# Review of minibinder designs against GldH

The target is the gliding motility lipoprotein GldH from Bacteroidaceae.

Target sequence: MKSLLRNSLFCLFGACLMAACNENTVYHSYQSLPNEGWGKSDTLSFQCPVTDSIPGTLRLFAEVRNRSEYPYRNLYLFIHENLLDSTVWRTDTIAVNLADSTGRWTGNGWGSIYQTAVFVKSVRPLHPGNYTVKIVHGMQDEKLTGLNDVGIRIEKQGE

Starting binder sequence: MTEDEKDQAMIDIVLEMQEEYMKQMAKDPKKKGGSDKEQKYMQALNALTNELQDRIRLRALASQ

This is the structural model for those sequences.
Amino acid sequence: MKSLLRNSLFCLFGACLMAACNENTVYHSYQSLPNEGWGKSDTLSFQCPVTDSIPGTLRLFAEVRNRSEYPYRNLYLFIHENLLDSTVWRTDTIAVNLADSTGRWTGNGWGSIYQTAVFVKSVRPLHPGNYTVKIVHGMQDEKLTGLNDVGIRIEKQGE
Amino acid sequence: MTEDEKDQAMIDIVLEMQEEYMKQMAKDPKKKGGSDKEQKYMQALNALTNELQDRIRLRALASQ
Repeated sequence: MKSLLRNSLFCLFGACLMAACNENTVYHSYQSLPNEGWGKSDTLSFQCPVTDSIPGTLRLFAEVRNRSEYPYRNLYLFIHENLLDSTVWRTDTIAVNLADSTGRWTGNGWGSIYQTAVFVKSVRPLHPGNYTVKIVHGMQDEKLTGLNDVGIRIEKQGE
Repeated sequence: MTEDEKDQAMIDIVLEMQEEYMKQMAKDPKKKGGSDKEQKYMQALNALTNELQDRIRLRALASQ
């Protein structure tokens, strides 16, 4: 009884250590989108603190959670960021694949929500600071329906 | 025309190319979109605009 309980606690402790080893994440956040749709001019803004006094290279990912009623196989995103030095803005146009050629959702999920991550770019900030990532959709719709959340993840590059 | 103005004009052209591509894909959504070629095309254009932005920034730093 006691050795089985100790083994169960050890396995739980080991799982916590595995989660703690994911320390490469600098920033990870989602913003919910309105049920009536994501407006074409509605900008999602993410404030991303970088606290290391000598920052290393960061990897920026965009993350999308679509519902089953999303009407396209793809999603275009405009991503604006100032991660280099907070004063210079750069824009990336990202094509996200949400479904395969047959229309099946390829994201990871449960039920009617599917999550897709896409690598955007690597950036090495010149100094610590509060940086901003902004996301706007690039579809033609004035209000884009069927998306549940959009987010970003920023990781330290290994080594 | 300054070097900054030339580089900015090229950035604007590339952004317009990306927007025009997205408009063309929207005209026939059943046939196009959501491919690896599309992702590579956009990534290549992003790399170009990022390079041009970096040139503008480096010139601004050099002038200070």

None of these binders has been made or tested, so all structures and effects on binding are predictions.

## Design 1: A26L

With A26L, in the binder's first helix, predicted affinity is far higher than for the starting design. Alanine reaches only the target's Gln140, whereas leucine also lies against Tyr76 and Met139. The larger side chain probably helps by covering nonpolar surface that a methyl group leaves exposed. Elsewhere, binder Lys30 meets target Tyr72, and binder Gln43 gains a hydrogen bond to the backbone of target Phe119. This design becomes the current lead.

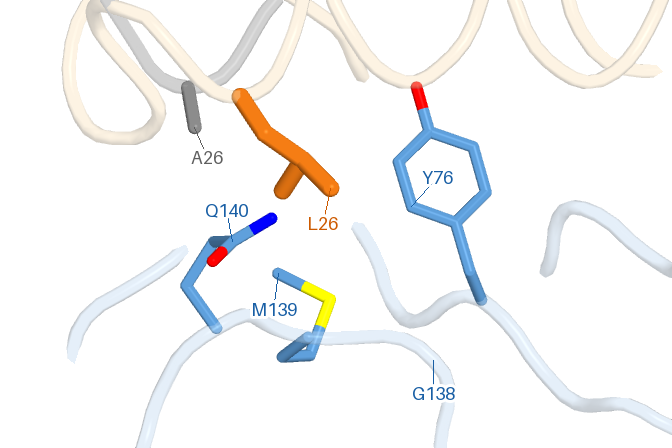
A26L beside target Tyr76, Gly138, Met139 and Gln140, with the old side chain in gray, the new one in orange and target residues in blue. Throughout, dashed lines are the polar contacts of just the one model drawn; the description keeps to bonds found in a majority of the models.

## Design 2: M25Y

M25Y changes the neighboring helix position, and predicted affinity decreases sharply from that of the current lead. Methionine and tyrosine both only graze the target's Tyr76, so the ring adds bulk without extending the interface. Binder Lys30 also loses its contact with target Tyr72, although that may not account for so large a drop. Met25 stays.

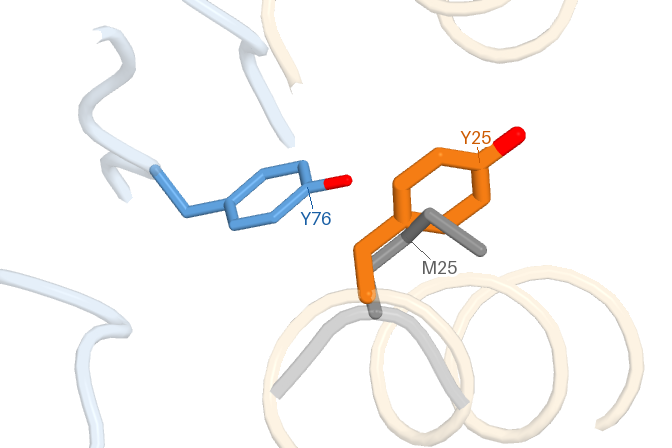
M25Y and the target's Tyr76.

## Design 3: Q18S

Predicted affinity is much lower after Q18S, earlier in the first helix. In the current lead, the glutamine makes only marginal contact with Thr93 on a target strand, yet with serine the binder can no longer be placed reliably. So faint a contact does not explain the result, though serine's weaker tendency to form a helix could contribute. The change is dropped.

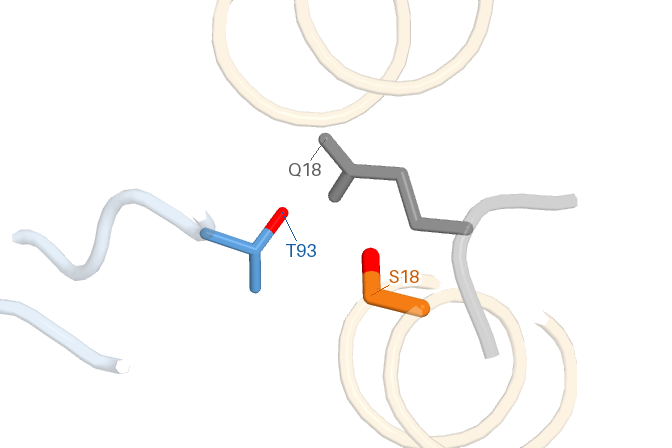
Q18S shown with target Thr93.

## Design 4: P29L

P29L, in the loop between the binder's helices, brings a large decrease in predicted affinity. Leucine touches the target's Tyr72 as proline does, but binder Lys30 loses that same ring and binder Met22 parts from target Gly138. One reading is that the bulkier side chain shifts how the loop and the adjoining helix sit. The current lead keeps its proline.

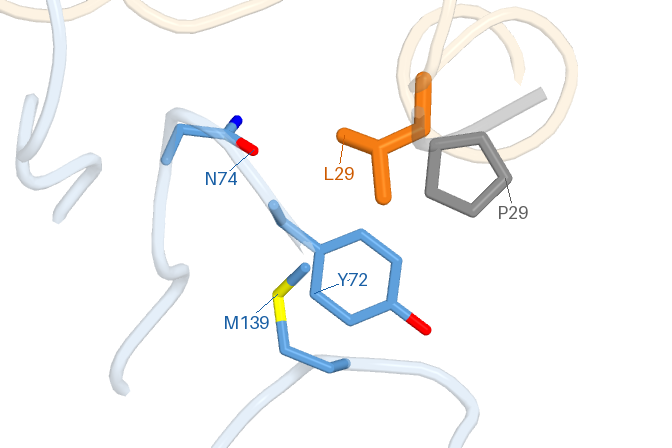
P29L with Tyr72, Asn74 and Met139 of the target.

## Design 5: M22A

When M22A shortens a side chain in the first helix, predicted affinity decreases steeply. The methionine rests against the target's Tyr76, Phe78 and Gly138, and the alanine design has no dependable bound arrangement. A long, flexible, sulfur-containing side chain fits well against aromatic rings, so removing it probably takes away a hydrophobic anchor. Met22 is retained.

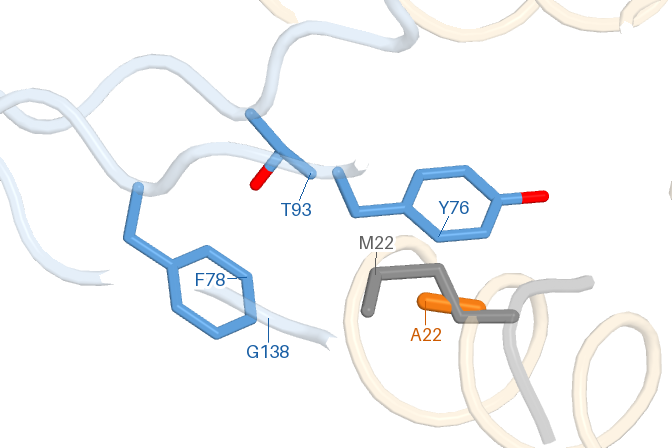
M22A near target Tyr76, Phe78, Thr93 and Gly138.

## Design 6: N46F

N46F, in the second helix, leaves predicted affinity far lower than that of the current lead. Asparagine sits against the target's Asp92 and hydrogen-bonds to the backbone of Thr93. With phenylalanine, the binder's position becomes uncertain. The ring cannot supply that hydrogen bond and would put nonpolar bulk beside a carboxylate, either of which could explain the loss. Asn46 stays in the binder.

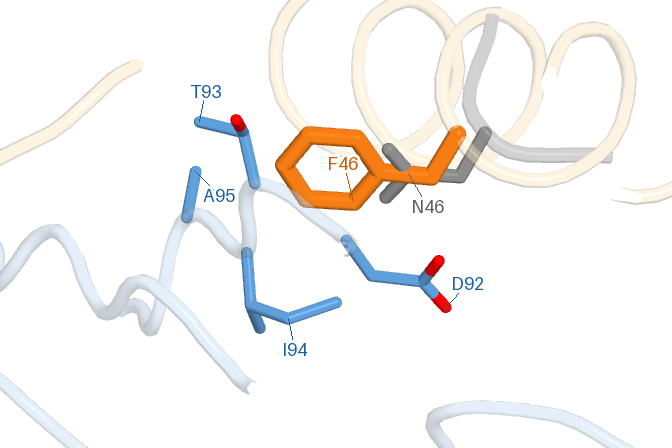
N46F laid onto the earlier design's pose, with target Asp92, Thr93, Ile94 and Ala95.

## Design 7: N50Y

One turn further along the helix, N50Y makes predicted affinity much lower. The asparagine hydrogen-bonds to the target's Asp92 and Lys121, an oppositely charged pair well suited to an amide that can both donate and accept. The tyrosine design yields no trustworthy model of the complex, perhaps because its hydroxyl lies too far out to serve the same partners. The change is not kept.

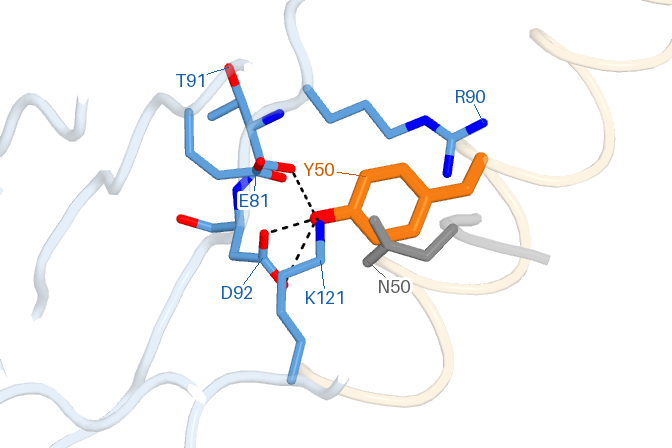
N50Y among target Glu81, Arg90, Thr91, Asp92 and Lys121.

## Design 8: L26M

Predicted affinity decreases greatly with L26M. Methionine reaches the same target residues as leucine, namely Tyr76, Met139 and Gln140, so the immediate partners do not explain the difference.

Around the loop, binder Lys30 leaves target Tyr72, and hydrogen bonds disappear from the binder's Gly33 backbone to target Arg73 and from binder Asp36 to target Asn97. Binder Lys32 does gain contact with target Arg73. Leucine's branched shape may seat this end of the binder better than flexible methionine, and the current lead keeps it.

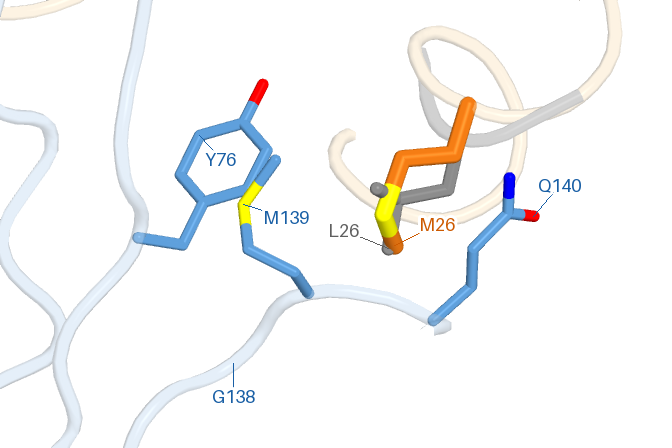
L26M beside the target's Tyr76, Gly138, Met139 and Gln140.

## Design 9: N50D

N50D replaces an amide with an acid of similar size, and predicted affinity is lower. In place of asparagine's hydrogen bonds to target Asp92 and Lys121, aspartate forms salt bridges with target Arg90 and Lys121, but it also brings a negative charge close to Asp92. Binder Glu38, Met42 and Gln53 lose their respective contacts with target Asn74, Ala95 and Arg90.

Repulsion and these losses seem to outweigh the salt bridges. Together with N50Y, this suggests a site that prefers a compact, neutral, polar side chain. The asparagine remains.

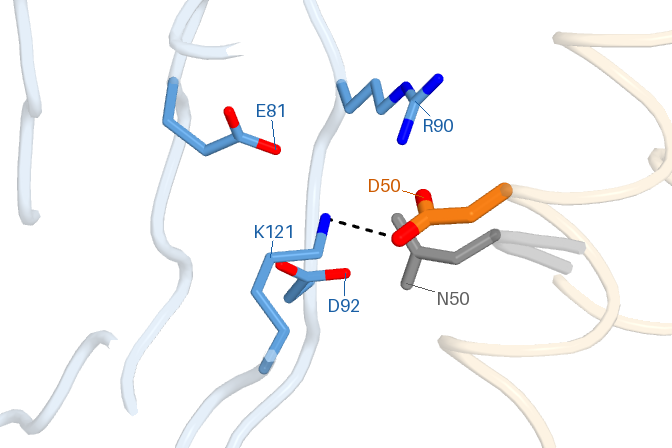
N50D with target Glu81, Arg90, Asp92 and Lys121.

## Design 10: R57Y

With R57Y, late in the second helix, predicted affinity increases. Arginine lies along the target's Leu84 and Val88, with a salt bridge to Asp85 and a hydrogen bond to Thr87. Tyrosine keeps the nonpolar contacts, extends them to target Leu126, and both touches and hydrogen-bonds to Asp85.

The ring probably suits these largely hydrophobic loop residues, while the hydroxyl still gives the acid a partner. The gain comes even though binder Met42 and Gln53 lose contact with target Ala95 and Arg90, respectively. The current lead now carries A26L and R57Y.

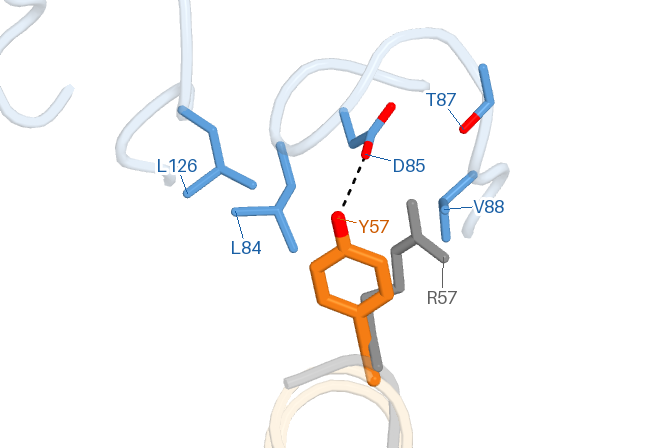
R57Y among target Leu84, Asp85, Thr87, Val88 and Leu126.

## Design 11: N46L

A large decrease in predicted affinity follows N46L. Where asparagine contacts target Asp92 and bonds to the Thr93 backbone, leucine leaves the binder without a well-defined placement. Leucine is smaller than phenylalanine and fares similarly, which points to the missing hydrogen-bonding group as the likely shared cause. The current lead is unchanged.

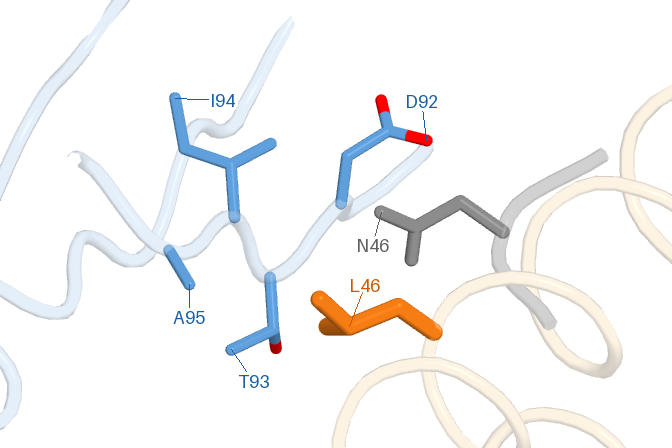
N46L shown with the target's Asp92, Thr93, Ile94 and Ala95.

## Design 12: P29A

P29A leaves predicted affinity about the same. Proline's contact with target Tyr72 goes, and alanine finds no lasting partner. Binder Lys30 also loses Tyr72, and the backbone of binder Lys31 loses its bond to target Arg73.

Possibly in compensation, binder Gln18 bonds to the backbone of target Thr93, while binder Gln39 moves its hydrogen bond from the backbone of target Ala95 to that of Asn97 and touches Val118. Proline thus appears dispensable, and the cost of P29L more likely reflects added bulk. With no clear gain, Pro29 stays.

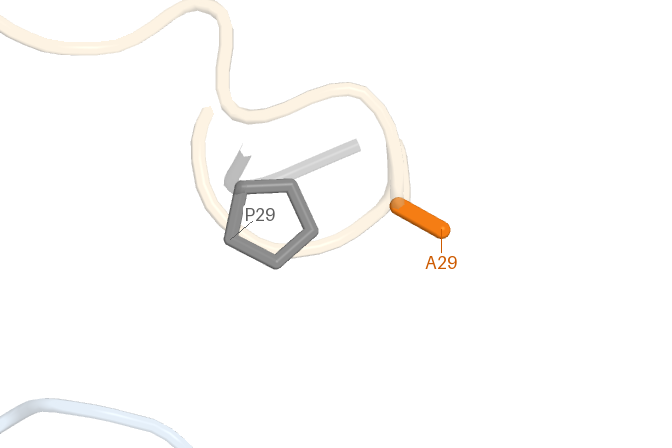
P29A with the old binder laid onto the new pose and no target residue near enough to draw.

## Design 13: K30G

Predicted affinity is lower with K30G, at the next loop position. Lysine lies against the target's Tyr72, while glycine instead makes a backbone hydrogen bond to target Arg73. Binder Gln53 also regains contact with target Arg90. These additions apparently do not repay the loss of the side chain against the ring, and glycine may also loosen the loop. The binder keeps Lys30.

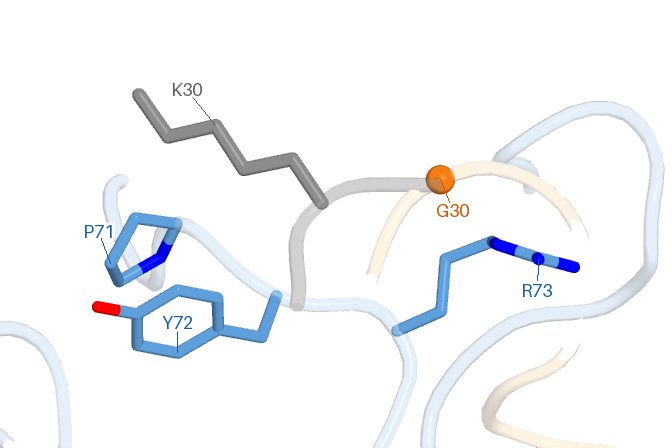
K30G near target Pro71, Tyr72 and Arg73.

## Design 14: L26V

After L26V, predicted affinity decreases. Valine retains the target's Gln140 but falls short of Tyr76 and Met139, and binder Pro29 and Lys30 both come away from target Tyr72. Binder Gln18 and Met42 pick up target Thr93 and Ala95, and binder Asn46 adds a hydrogen bond to target Asp92, without making up the difference. Nonpolar character seems insufficient here without leucine's reach, so the change is set aside.

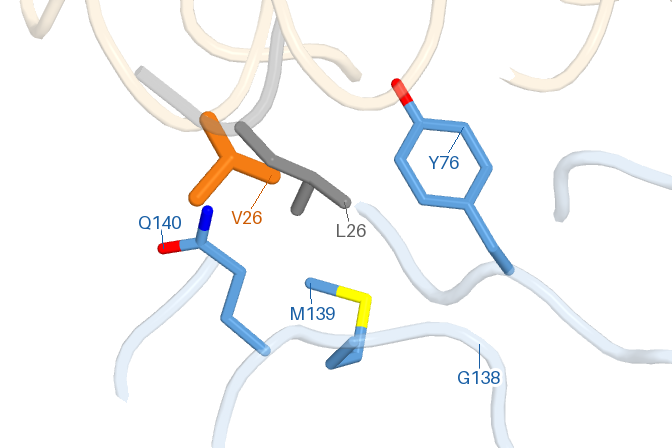
L26V with target Tyr76, Gly138, Met139 and Gln140.

## Design 15: Q53E

Q53E, in the second helix, gives higher predicted affinity. Glutamine only brushes the target's Arg90, whereas glutamate settles against it. No salt bridge is modelled, but a negative charge near the arginine is plausibly favorable.

Farther away, the backbone of binder Lys30 bonds to target Arg73. Binder Gln39 trades its bond to the target's Ala95 backbone for one to the Asn97 backbone and meets Val118, so the benefit may not be wholly local. Q53E joins A26L and R57Y in the current lead.

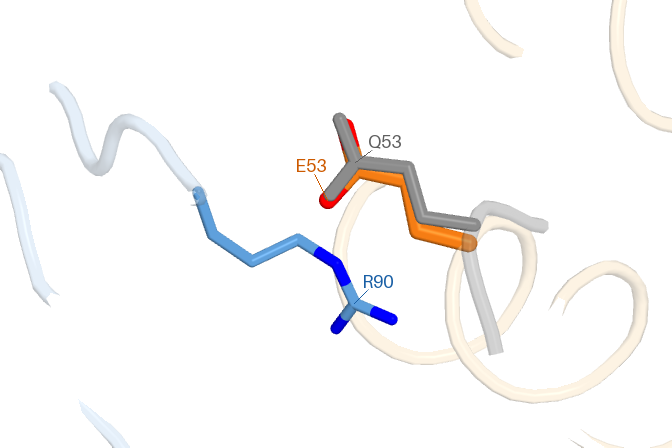
Q53E and the target's Arg90.

## Design 16: L26A

L26A restores the starting residue, and predicted affinity decreases. Alanine again touches only the target's Gln140, giving up Tyr76 and Met139. Binder Lys30 loses its backbone bond to target Arg73, and binder Asp36 its bond to target Asn97. Binder Gln39 switches from that asparagine's backbone to its side chain, and binder Met22 gains target Thr93. Leucine's wider coverage appears to matter even with the second helix improved, and it is kept.

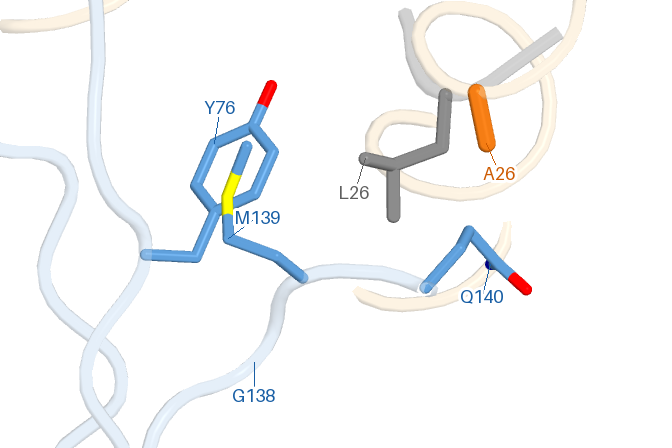
L26A beside Tyr76, Gly138, Met139 and Gln140 of the target.

## Design 17: L26T

Predicted affinity is far lower with L26T. Of leucine's target partners, threonine keeps just Gln140. Binder Met22 gains target Thr93, while binder Gln39 gains a hydrogen bond to target Asn97 and loses Val118. Threonine shares valine's short reach and also brings a hydroxyl toward a mostly nonpolar patch, which may explain its larger penalty. The current lead stands.

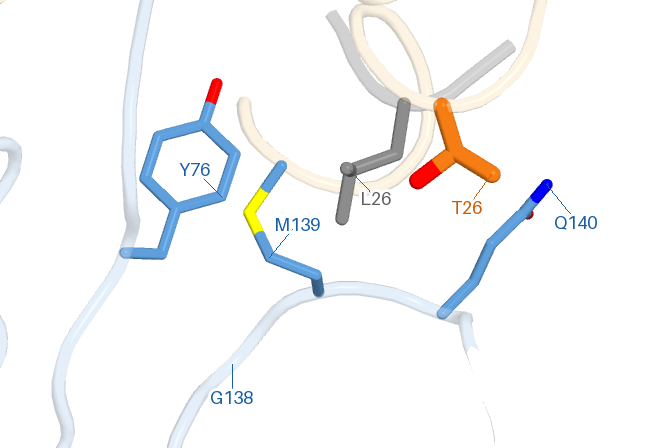
L26T near the target's Tyr76, Gly138, Met139 and Gln140.

## Design 18: D54K

D54K reverses a charge on the second helix, and predicted affinity decreases sharply. Aspartate forms a salt bridge with the target's Arg90, and with lysine no convincing bound position emerges. Replacing attraction with repulsion is the likely cause, consistent with the preference for glutamate at neighboring binder position 53. The aspartate is retained.

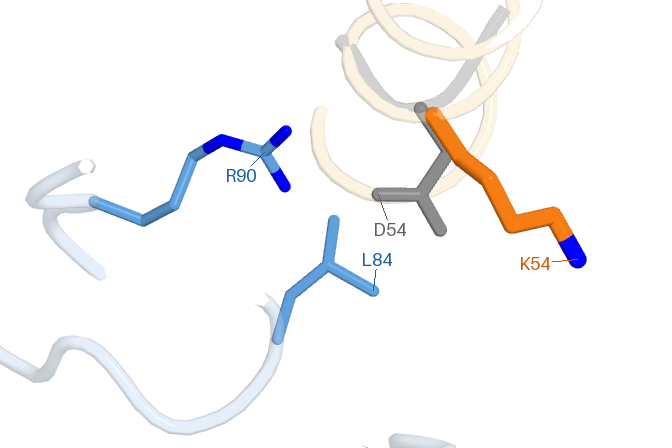
D54K laid onto the earlier design's pose, with target Leu84 and Arg90.

## Design 19: S35R

With S35R, at the end of the binder's loop, predicted affinity is lower. Both residues bond to target Asn97 through their backbone, so the longer side chain adds no partner of its own. Binder Met25, Lys30 and Glu38 gain contact with target Tyr76, Pro71 and Asn74, respectively, but binder Asp36 loses its hydrogen bond to Asn97. That loss may contribute, as may serine's aptitude for capping the start of a helix, though the contacts do not settle the matter. The serine stays.

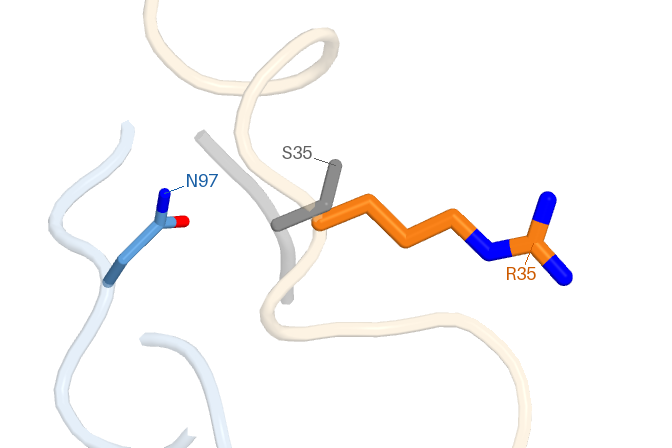
S35R shown with target Asn97.

## The final design

Design 15 is the best overall. It carries A26L, R57Y and Q53E, its predicted affinity is far higher than that of the starting binder, and its interface is modelled with confidence.

Final binder sequence: MTEDEKDQAMIDIVLEMQEEYMKQMLKDPKKKGGSDKEQKYMQALNALTNELEDRIYLRALASQ

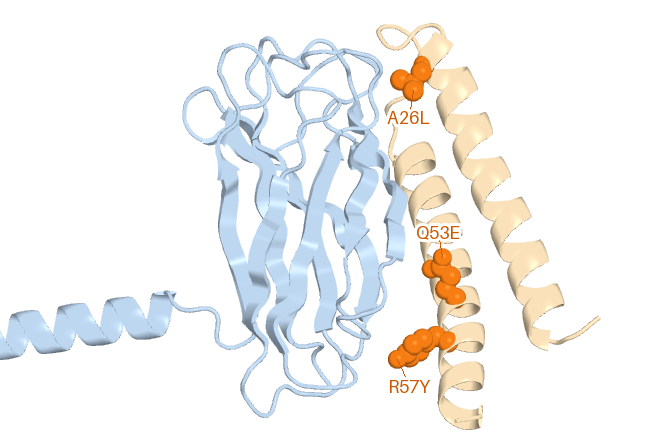
The final complex, with the target in pale blue, the binder in pale orange and the side chains that differ from the start as orange spheres.

## What GldH wants from a binder

The predictions favor hydrophobic contacts on either side of a polar middle. On the first helix, binder Met22 covers target Tyr76 and Phe78, and binder Leu26 covers target Tyr76, Met139 and Gln140. Both length and shape seem to count at position 26, where alanine, valine, threonine and methionine all give lower predicted affinity. Late in the second helix, tyrosine is favored over arginine at position 57, meeting target Leu84, Val88 and Leu126 while bonding to Asp85.

Between these patches, the predictions favor small neutral amides: binder Asn46 for target Asp92 and the Thr93 backbone, and binder Asn50 for target Asp92 and Lys121. Acidic side chains are preferred at binder positions 53 and 54, facing target Arg90. The binder's Gln18 and Met25 are worth keeping despite their modest contacts, as are its loop residues Lys30 and Ser35, while position 29 accepts proline or alanine.

The changes to avoid, on these predictions, are shortening the hydrophobic side chains at binder positions 22 and 26, putting nonpolar or aromatic groups in place of the interface asparagines, and adding bulk at positions 25, 29 or 35. Like charges beside the target's Asp92 or Arg90 are also disfavored, in the case of Asp92 even when the new residue forms salt bridges nearby.